Fitting a minibinder to a ubiquitin related modifier 1 family protein

A patch of exposed leucines and a phenylalanine, bordered by charged and polar groups, poses a problem of both shape and chemistry. A binder has to cover the greasy side chains while leaving the polar ones either a partner or access to water. Here that patch belongs to a ubiquitin related modifier 1 family protein from Ruminiclostridium papyrosolvens, and the binder has 64 residues and three helices. All structures and outcomes below are computed predictions, and real binding may differ.

Target sequence: MVNVEVSKAICDIGTRQIENSNITISEMLNLLSQESEVFRRNVFTEENEISSHILIFVNSSDYRAKGGADYVLNDNDDIKILALLGGG

Starting binder: QTEAEKAILDQIDWIIKNSNITKREFLEIILKAWKELLKEVKDPSERADIKRNISFVESLLAQQ

Structure prediction before any mutation:
Amino acid sequence: MVNVEVSKAICDIGTRQIENSNITISEMLNLLSQESEVFRRNVFTEENEISSHILIFVNSSDYRAKGGADYVLNDNDDIKILALLGGG
Amino acid sequence: QTEAEKAILDQIDWIIKNSNITKREFLEIILKAWKELLKEVKDPSERADIKRNISFVESLLAQQ
């Protein structure tokens, strides 16, 4: 079970729990995008890359320090997704 | 710029209350992220916004 919390600056999803911990950060973001088009538009560029304006924390560490979008979720992971504010 | 500053302060409160990330750690992470973003962003208005946010966060770090 993975806990995902999305900042309201991105959308109104709030908190989600993901049963399947064998997916990557990229796959997780795609699942959330299927749930909310607003999430998709704010998190992904038109080229389907993760926006440079997005911060993702895995257990209080920046996901890029853990291998980036290819990081595979583990049970009890706590994911926080935020927008880097003021830059657009 | 007060609206942008308020949004930054609200985000700080949210992350501190909901994680083990300290205020200082969070501010340093977003500061580094903005500085990296400036290397890519070309639009003058967007660059100015990012620079203002950097200055604000640097002032918050100096107060610690």

At the start, the binder's first helix lies against target K80 and L82, its second covers target F57 and L84, and its third hydrogen bonds to target H53 and the backbone of L85. Each candidate makes one or more replacements in the best design so far.

The first candidate is I21R, in the loop after the first helix, where isoleucine rests against target F57 and S60. With I21R, the binder is predicted to hold the target less firmly, so isoleucine stays. The variant cannot be placed reliably on the target. A charged group may be a poor substitute for a nonpolar one beside that aromatic ring.

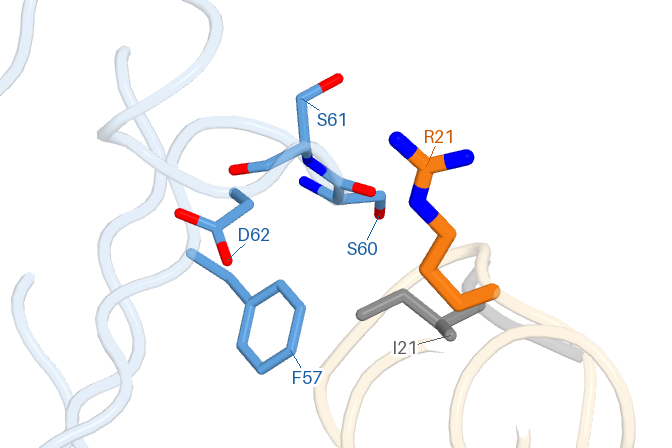
I21R laid onto the earlier pose, with the old side chain gray, the new one orange, and target F57, S60, S61 and D62 blue. Here and below, any dashes link polar atoms that lie close in one sampled model; the text counts only contacts that most of the models share.

N53Y changes a third-helix asparagine that hydrogen bonds to the backbone of target L85. According to the prediction, this variant binds about as well as the best design so far, and it is set aside. Tyrosine gives up the bond and leans against L85, perhaps an even trade.

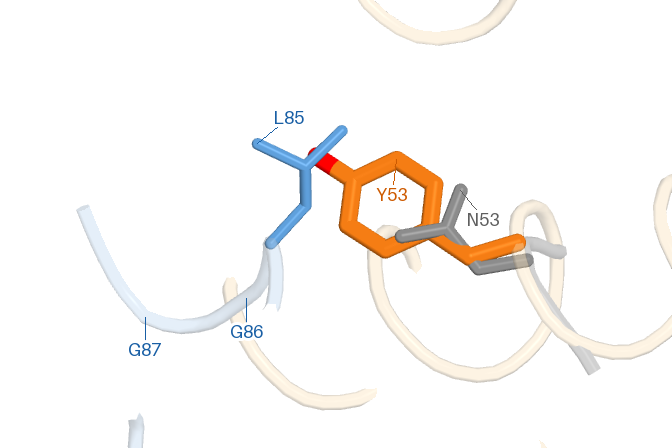
N53Y beside target L85, G86 and G87.

I30F alters a second-helix residue in contact with target L84. If it is introduced, the computed verdict is improved binding, and it is carried forward. Phenylalanine still meets L84, while binder L37 now reaches that leucine too and binder Q11 gains a hydrogen bond to target S7. The larger ring probably fills the hydrophobic space more completely.

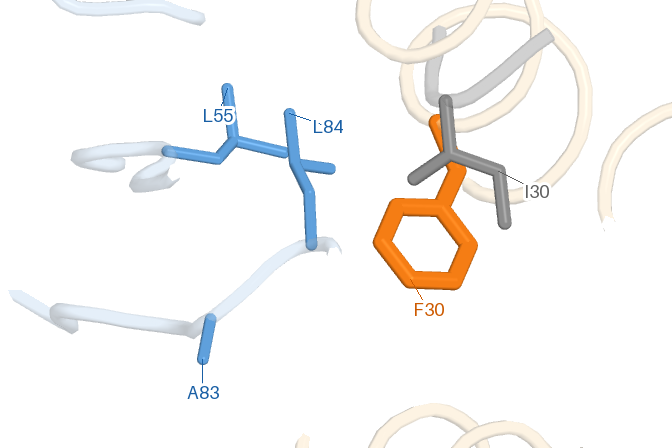
I30F with target L55, A83 and L84.

E40V replaces a second-helix glutamate that hydrogen bonds to target S52. Following this replacement, predicted binding is weaker, so glutamate remains. Valine only grazes S52, and binder W34 loses its packing against target L85. A short, nonpolar side chain seems ill suited to this polar edge.

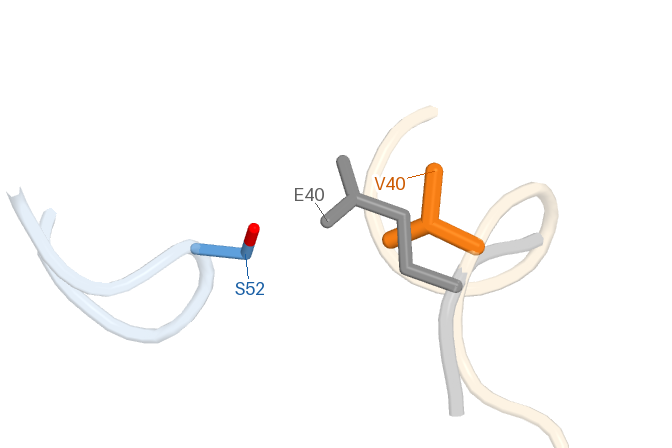
E40V next to target S52.

The next candidate pairs A4S in the first helix with I50V in the third. The alanine has no stable target contact, and the isoleucine just brushes target L85. The pair is expected to raise affinity, and both are kept. S4 lightly meets target G86, V50 still brushes L85, and binder F30 and A33 gain contact with target L55. The faint local contacts do not explain the gain, and neither replacement can be credited alone.

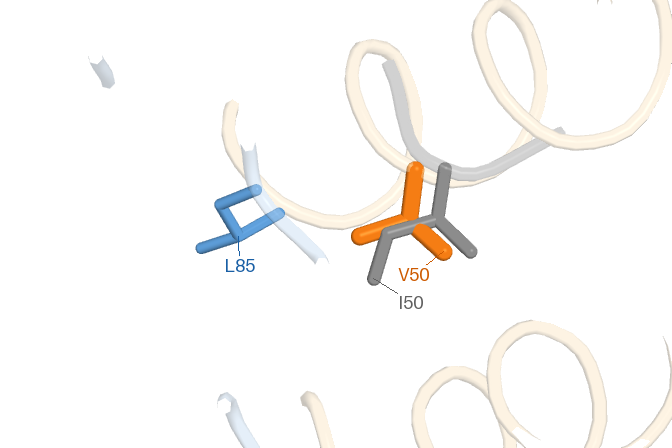
I50V near target L85.

E36R reverses the charge of a second-helix residue with no lasting target contact. With E36R, the modelled binder holds on about as firmly as before, and the replacement is not adopted. Arginine forms a salt bridge with target D62 but also lies against the positively charged target R64, so attraction and repulsion may cancel.

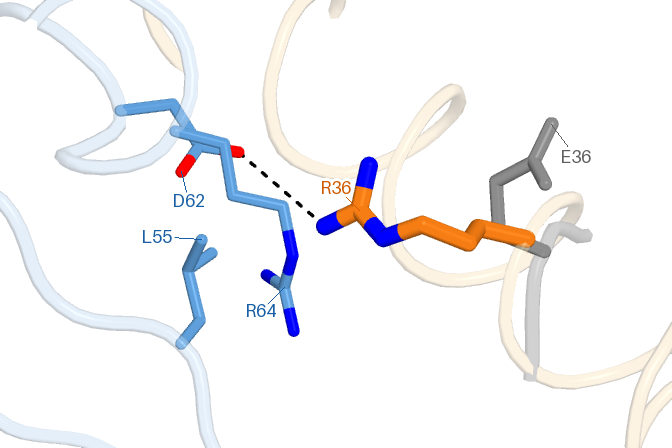
E36R with target L55, D62 and R64.

L37A shortens a second-helix leucine that touches target S52, H53, L84 and L85. The prediction has this variant binding far worse than the best design so far, and it is dropped. No reliable bound arrangement emerges. Alanine's methyl group is probably too small to span the two stretches of target that leucine connects.

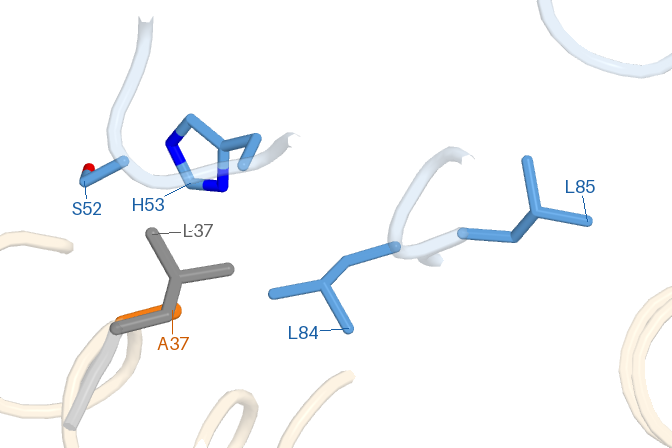
L37A among target S52, H53, L84 and L85.

N18T comes together with F30I. Binder N18, at the end of the first helix, bonds through its backbone to target K80, while F30 covers target L55 and L84. If both are introduced, binding is predicted to suffer, so neither is kept. Those contacts survive, but binder Q11 loses its hydrogen bond to target S7. Losing the ring is a plausible cause, given the earlier I30F result, though this pair does not isolate it.

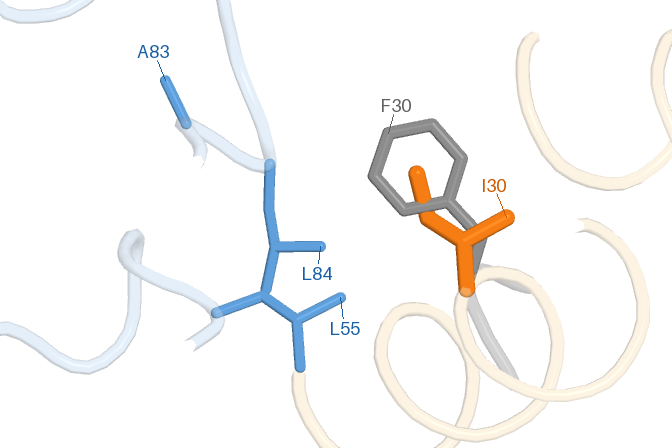
F30I with target L55, A83 and L84.

Another candidate combines N18S, at that same contact with target K80, and I29Q, where a second-helix isoleucine rests on target F57. Following these replacements, the target is expected to be bound better, and both are carried forward. S18 retains the backbone bond. Q29 still touches F57 and adds hydrogen bonds to the backbone of target S60 and D62. Glutamine may help by offering both a nonpolar stem and a polar tip, although serine could contribute too.

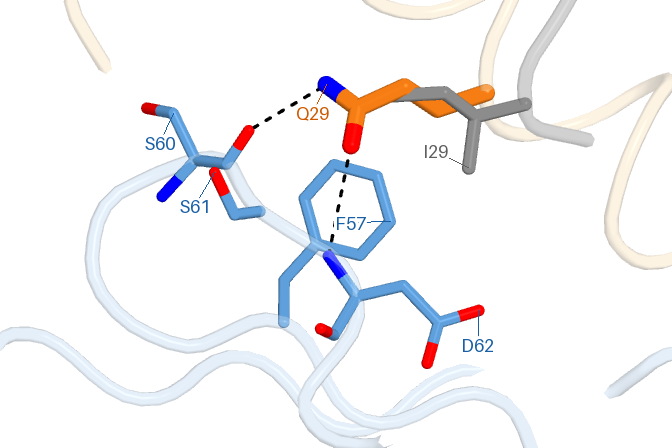
I29Q with target F57, S60, S61 and D62.

E40H changes the glutamate that now only skims target S52. It is expected to leave affinity roughly intact, and the design stays as it is. Histidine sits more fully against S52, while binder Q11 loses packing against target S7, A9 and A83, possibly offsetting any benefit.

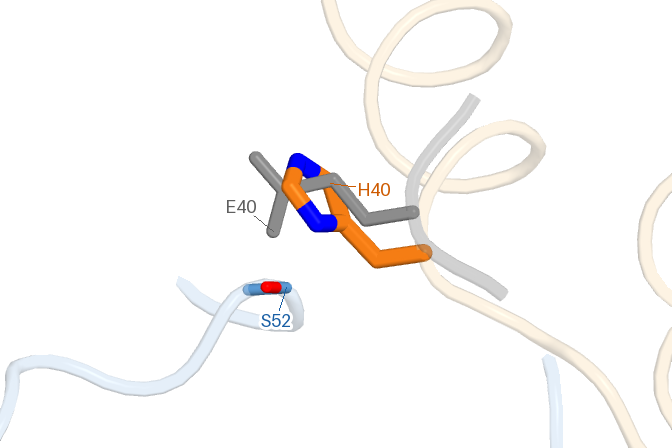
E40H next to target S52.

F30V, E36Q and E46V arrive together. Binder F30 covers target L55 and L84, E36 grazes target R64, and E46, in the third helix, hydrogen bonds to target H53. With all three, the predicted grip is far weaker, and the candidate is discarded. V30 no longer reaches L84, Q36 has no stable partner, and V46 cannot make the hydrogen bond. The losses of packing and polar contact may add up.

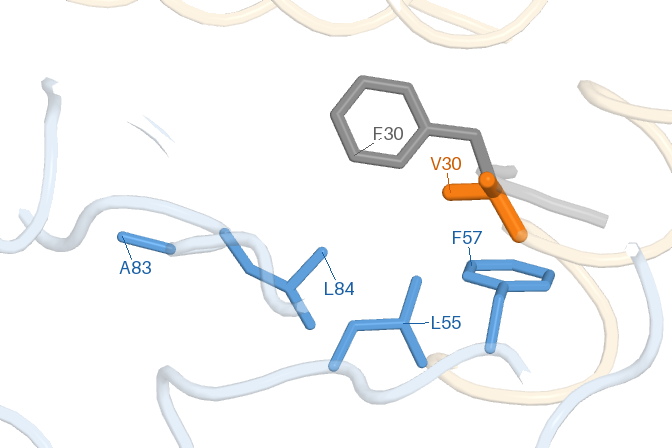
F30V with target L55, F57, A83 and L84.

A33P is paired with E46Y. The second-helix alanine nestles against target L55 and L84, and the glutamate bonds to target H53. According to the prediction, this variant binds far worse, so it is left behind. The binder shifts, putting P33 against target R64 and Y46 against target S52, with a hydrogen bond to the backbone of target I50. Proline lacks the backbone NH that a helix relies on and may distort it, though tyrosine could share the blame.

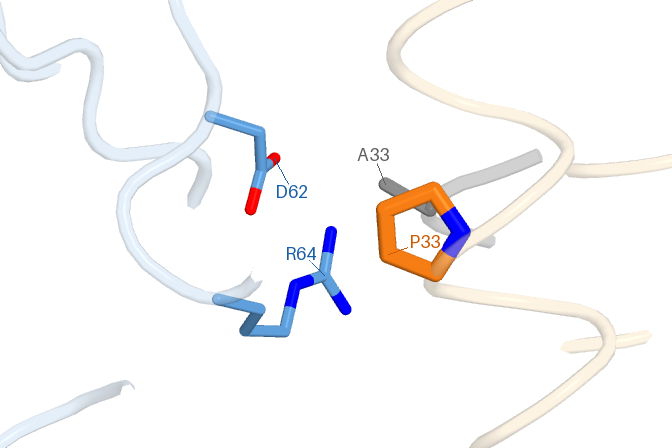
A33P near target D62 and R64, with the old binder laid onto the new pose.

S18A removes the hydroxyl from the residue whose backbone bonds to target K80. The computed verdict is impaired binding, and serine stays. Alanine keeps the bond and adds packing against K80, but binder Q11 loses its hold on target S7 and A9. The local contacts offer no clear explanation.

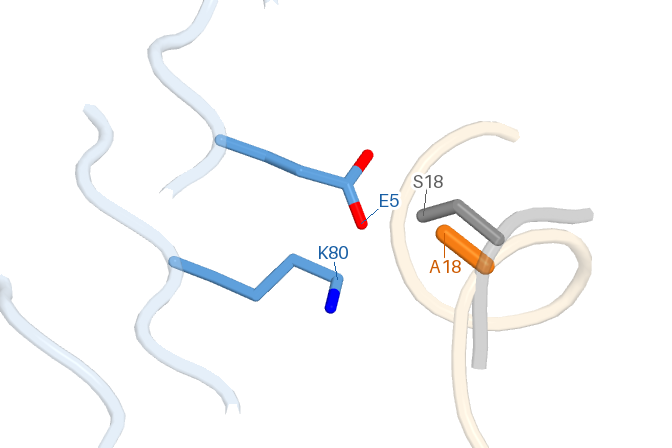
S18A beside target E5 and K80.

S18W, F30W and L37S make up the next candidate. Binder S18 bonds to target K80, F30 meets target L55 and L84, and L37 touches target S52, H53 and L84. Following these replacements, modelled binding is much poorer, and none is kept. The binder moves, W18 lies against K80 without the bond, W30 retains L55 and L84, and S37 merely brushes target R64. Shrinking residue 37 is a likely contributor, as L37A suggests, but the tryptophans cannot be judged separately.

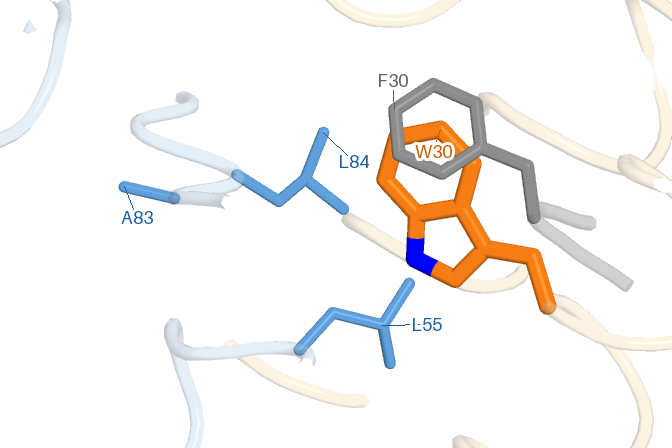
F30W with target L55, A83 and L84.

F26M and E40A both sit in the second helix, where F26 contacts target F57 and L82 and E40 skims target S52. Together they are expected to lower affinity, and they are dropped. Methionine keeps F57 but loses L82, and alanine makes no lasting contact. Either the missing ring or the missing polar side chain could be responsible.

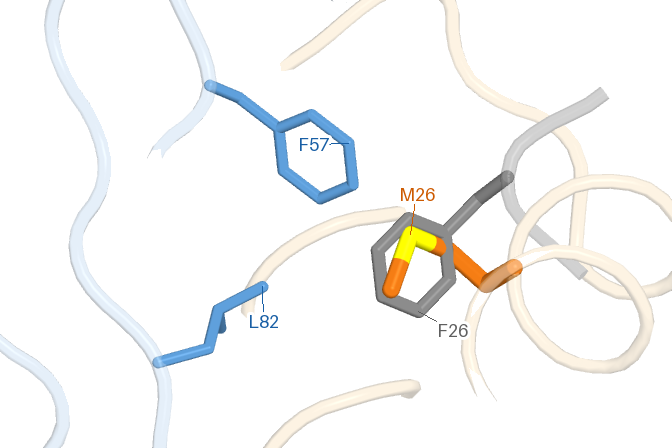
F26M with target F57 and L82.

F30M puts a flexible chain in place of the ring that covers target L55 and L84. With F30M, the binder is predicted to hold less firmly, so phenylalanine remains. Methionine manages only a glancing contact with L84. Since isoleucine also trails phenylalanine, this position seems to reward a broad, rigid shape as well as hydrophobicity.

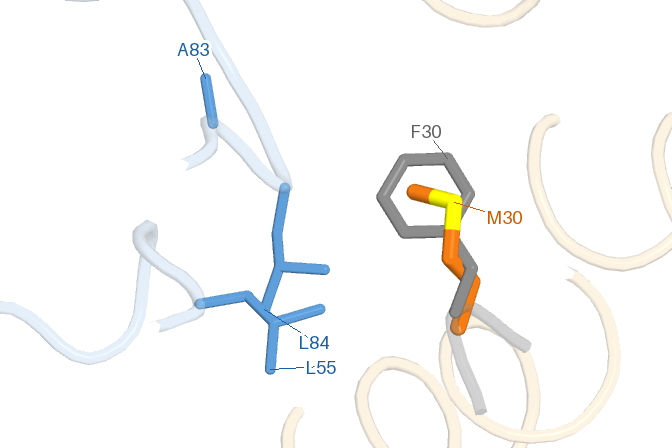
F30M with target L55, A83 and L84.

I15R changes a first-helix isoleucine lying against target K80 and L82. In the prediction, this variant binds far worse than the best design so far, and it is discarded. Its position on the target is uncertain. Arginine would probably place a positive charge beside the lysine while spoiling a nonpolar contact with the leucine.

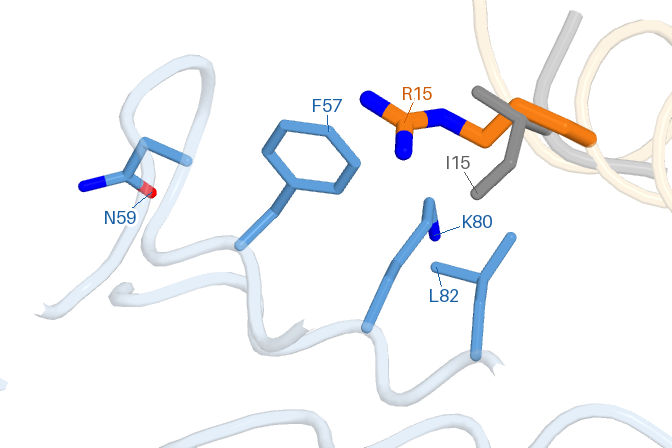
I15R with target F57, N59, K80 and L82.

S18T adds a methyl group to the serine whose backbone bonds to target K80. If it is introduced, predicted binding improves, and threonine is carried forward. T18 only lightly touches target E5 and K80, and the backbone bond is gone, so the contacts do not account for the gain. The result does add to the suspicion that F30I hurt the earlier pairing with N18T.

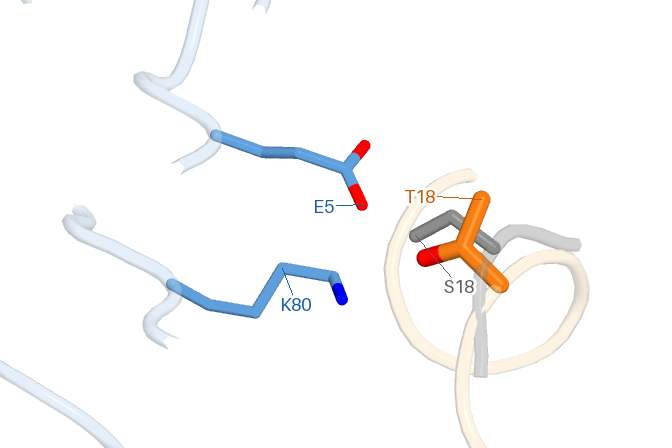
S18T beside target E5 and K80.

T18S is then combined with W34L and E36R. Binder T18 brushes target E5 and K80, the second-helix W34 lies on target L84 and L85, and E36 grazes target R64. Following these replacements, the target is expected to be bound better, and all three are kept. S18 makes the same light contacts, L34 meets target L55 and L84, and R36 forms a salt bridge with target D62 while resting against R64 and A65. Binder I8 gains target L84 and L85, whereas binder W14 and I15 leave target L82. Because E36R alone was neutral earlier and serine trailed threonine, the smaller leucine may permit a better overall fit, but no candidate tests it alone.

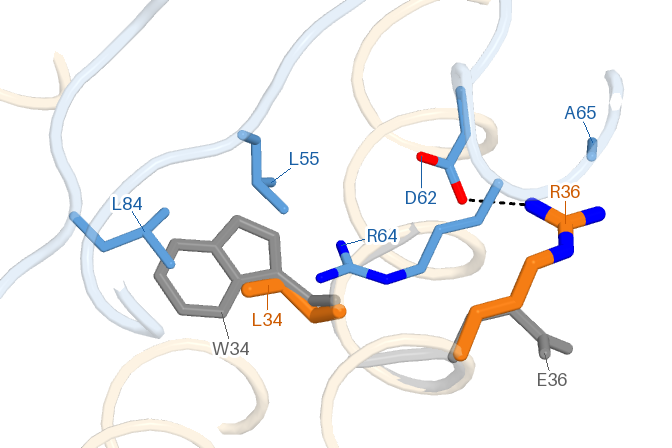
W34L and E36R with target L55, D62, R64, A65 and L84, with the old binder laid onto the new pose.

This candidate is the best overall. It carries A4S, N18S, I29Q, I30F, W34L, E36R and I50V, has a confidently modelled interface, and is predicted to bind far better than the start.

Final binder: QTESEKAILDQIDWIIKSSNITKREFLEQFLKALKRLLKEVKDPSERADVKRNISFVESLLAQQ

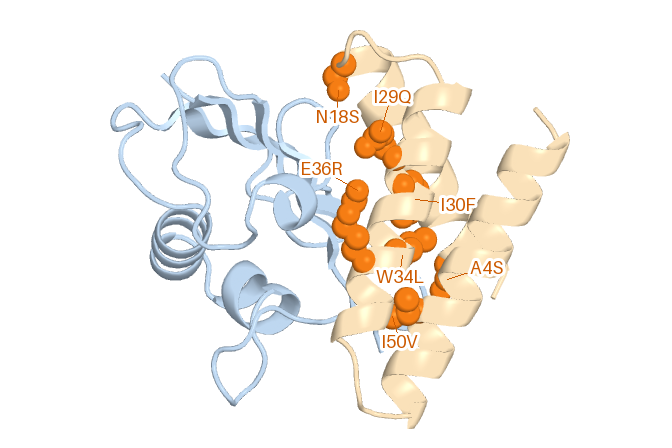
The final complex, with the target pale blue, the binder pale orange, and side chains that differ from the start as orange spheres.

The predictions favor a hydrophobic binder face over target L55, F57, L82, L84 and L85. Phenylalanine is the best residue tried at binder position 30, and it is accompanied by F26, a small A33, and leucines at 34 and 37. Binder I8 and F56 help cover target L85, while W14 and I15 lie against target K80.

Around that face, the favored design supplies polar partners. Binder Q11 hydrogen bonds to target S7 and the A83 backbone, binder S19 to target K80, binder D49 to target H53, and binder N53 to the target L85 backbone. Binder R36 and E40 form salt bridges with target D62 and R64, respectively. Serine or threonine suits binder position 18, for unclear reasons, and Q29, though it arrives with a predicted gain, is not among the final interface's main contacts.

The predictions argue against arginine at binder positions 15 and 21, alanine at 18 or 37, valine at 40, and giving up the ring at 30. Proline at 33 and methionine at 26 also look unwise, although both are seen only alongside other replacements.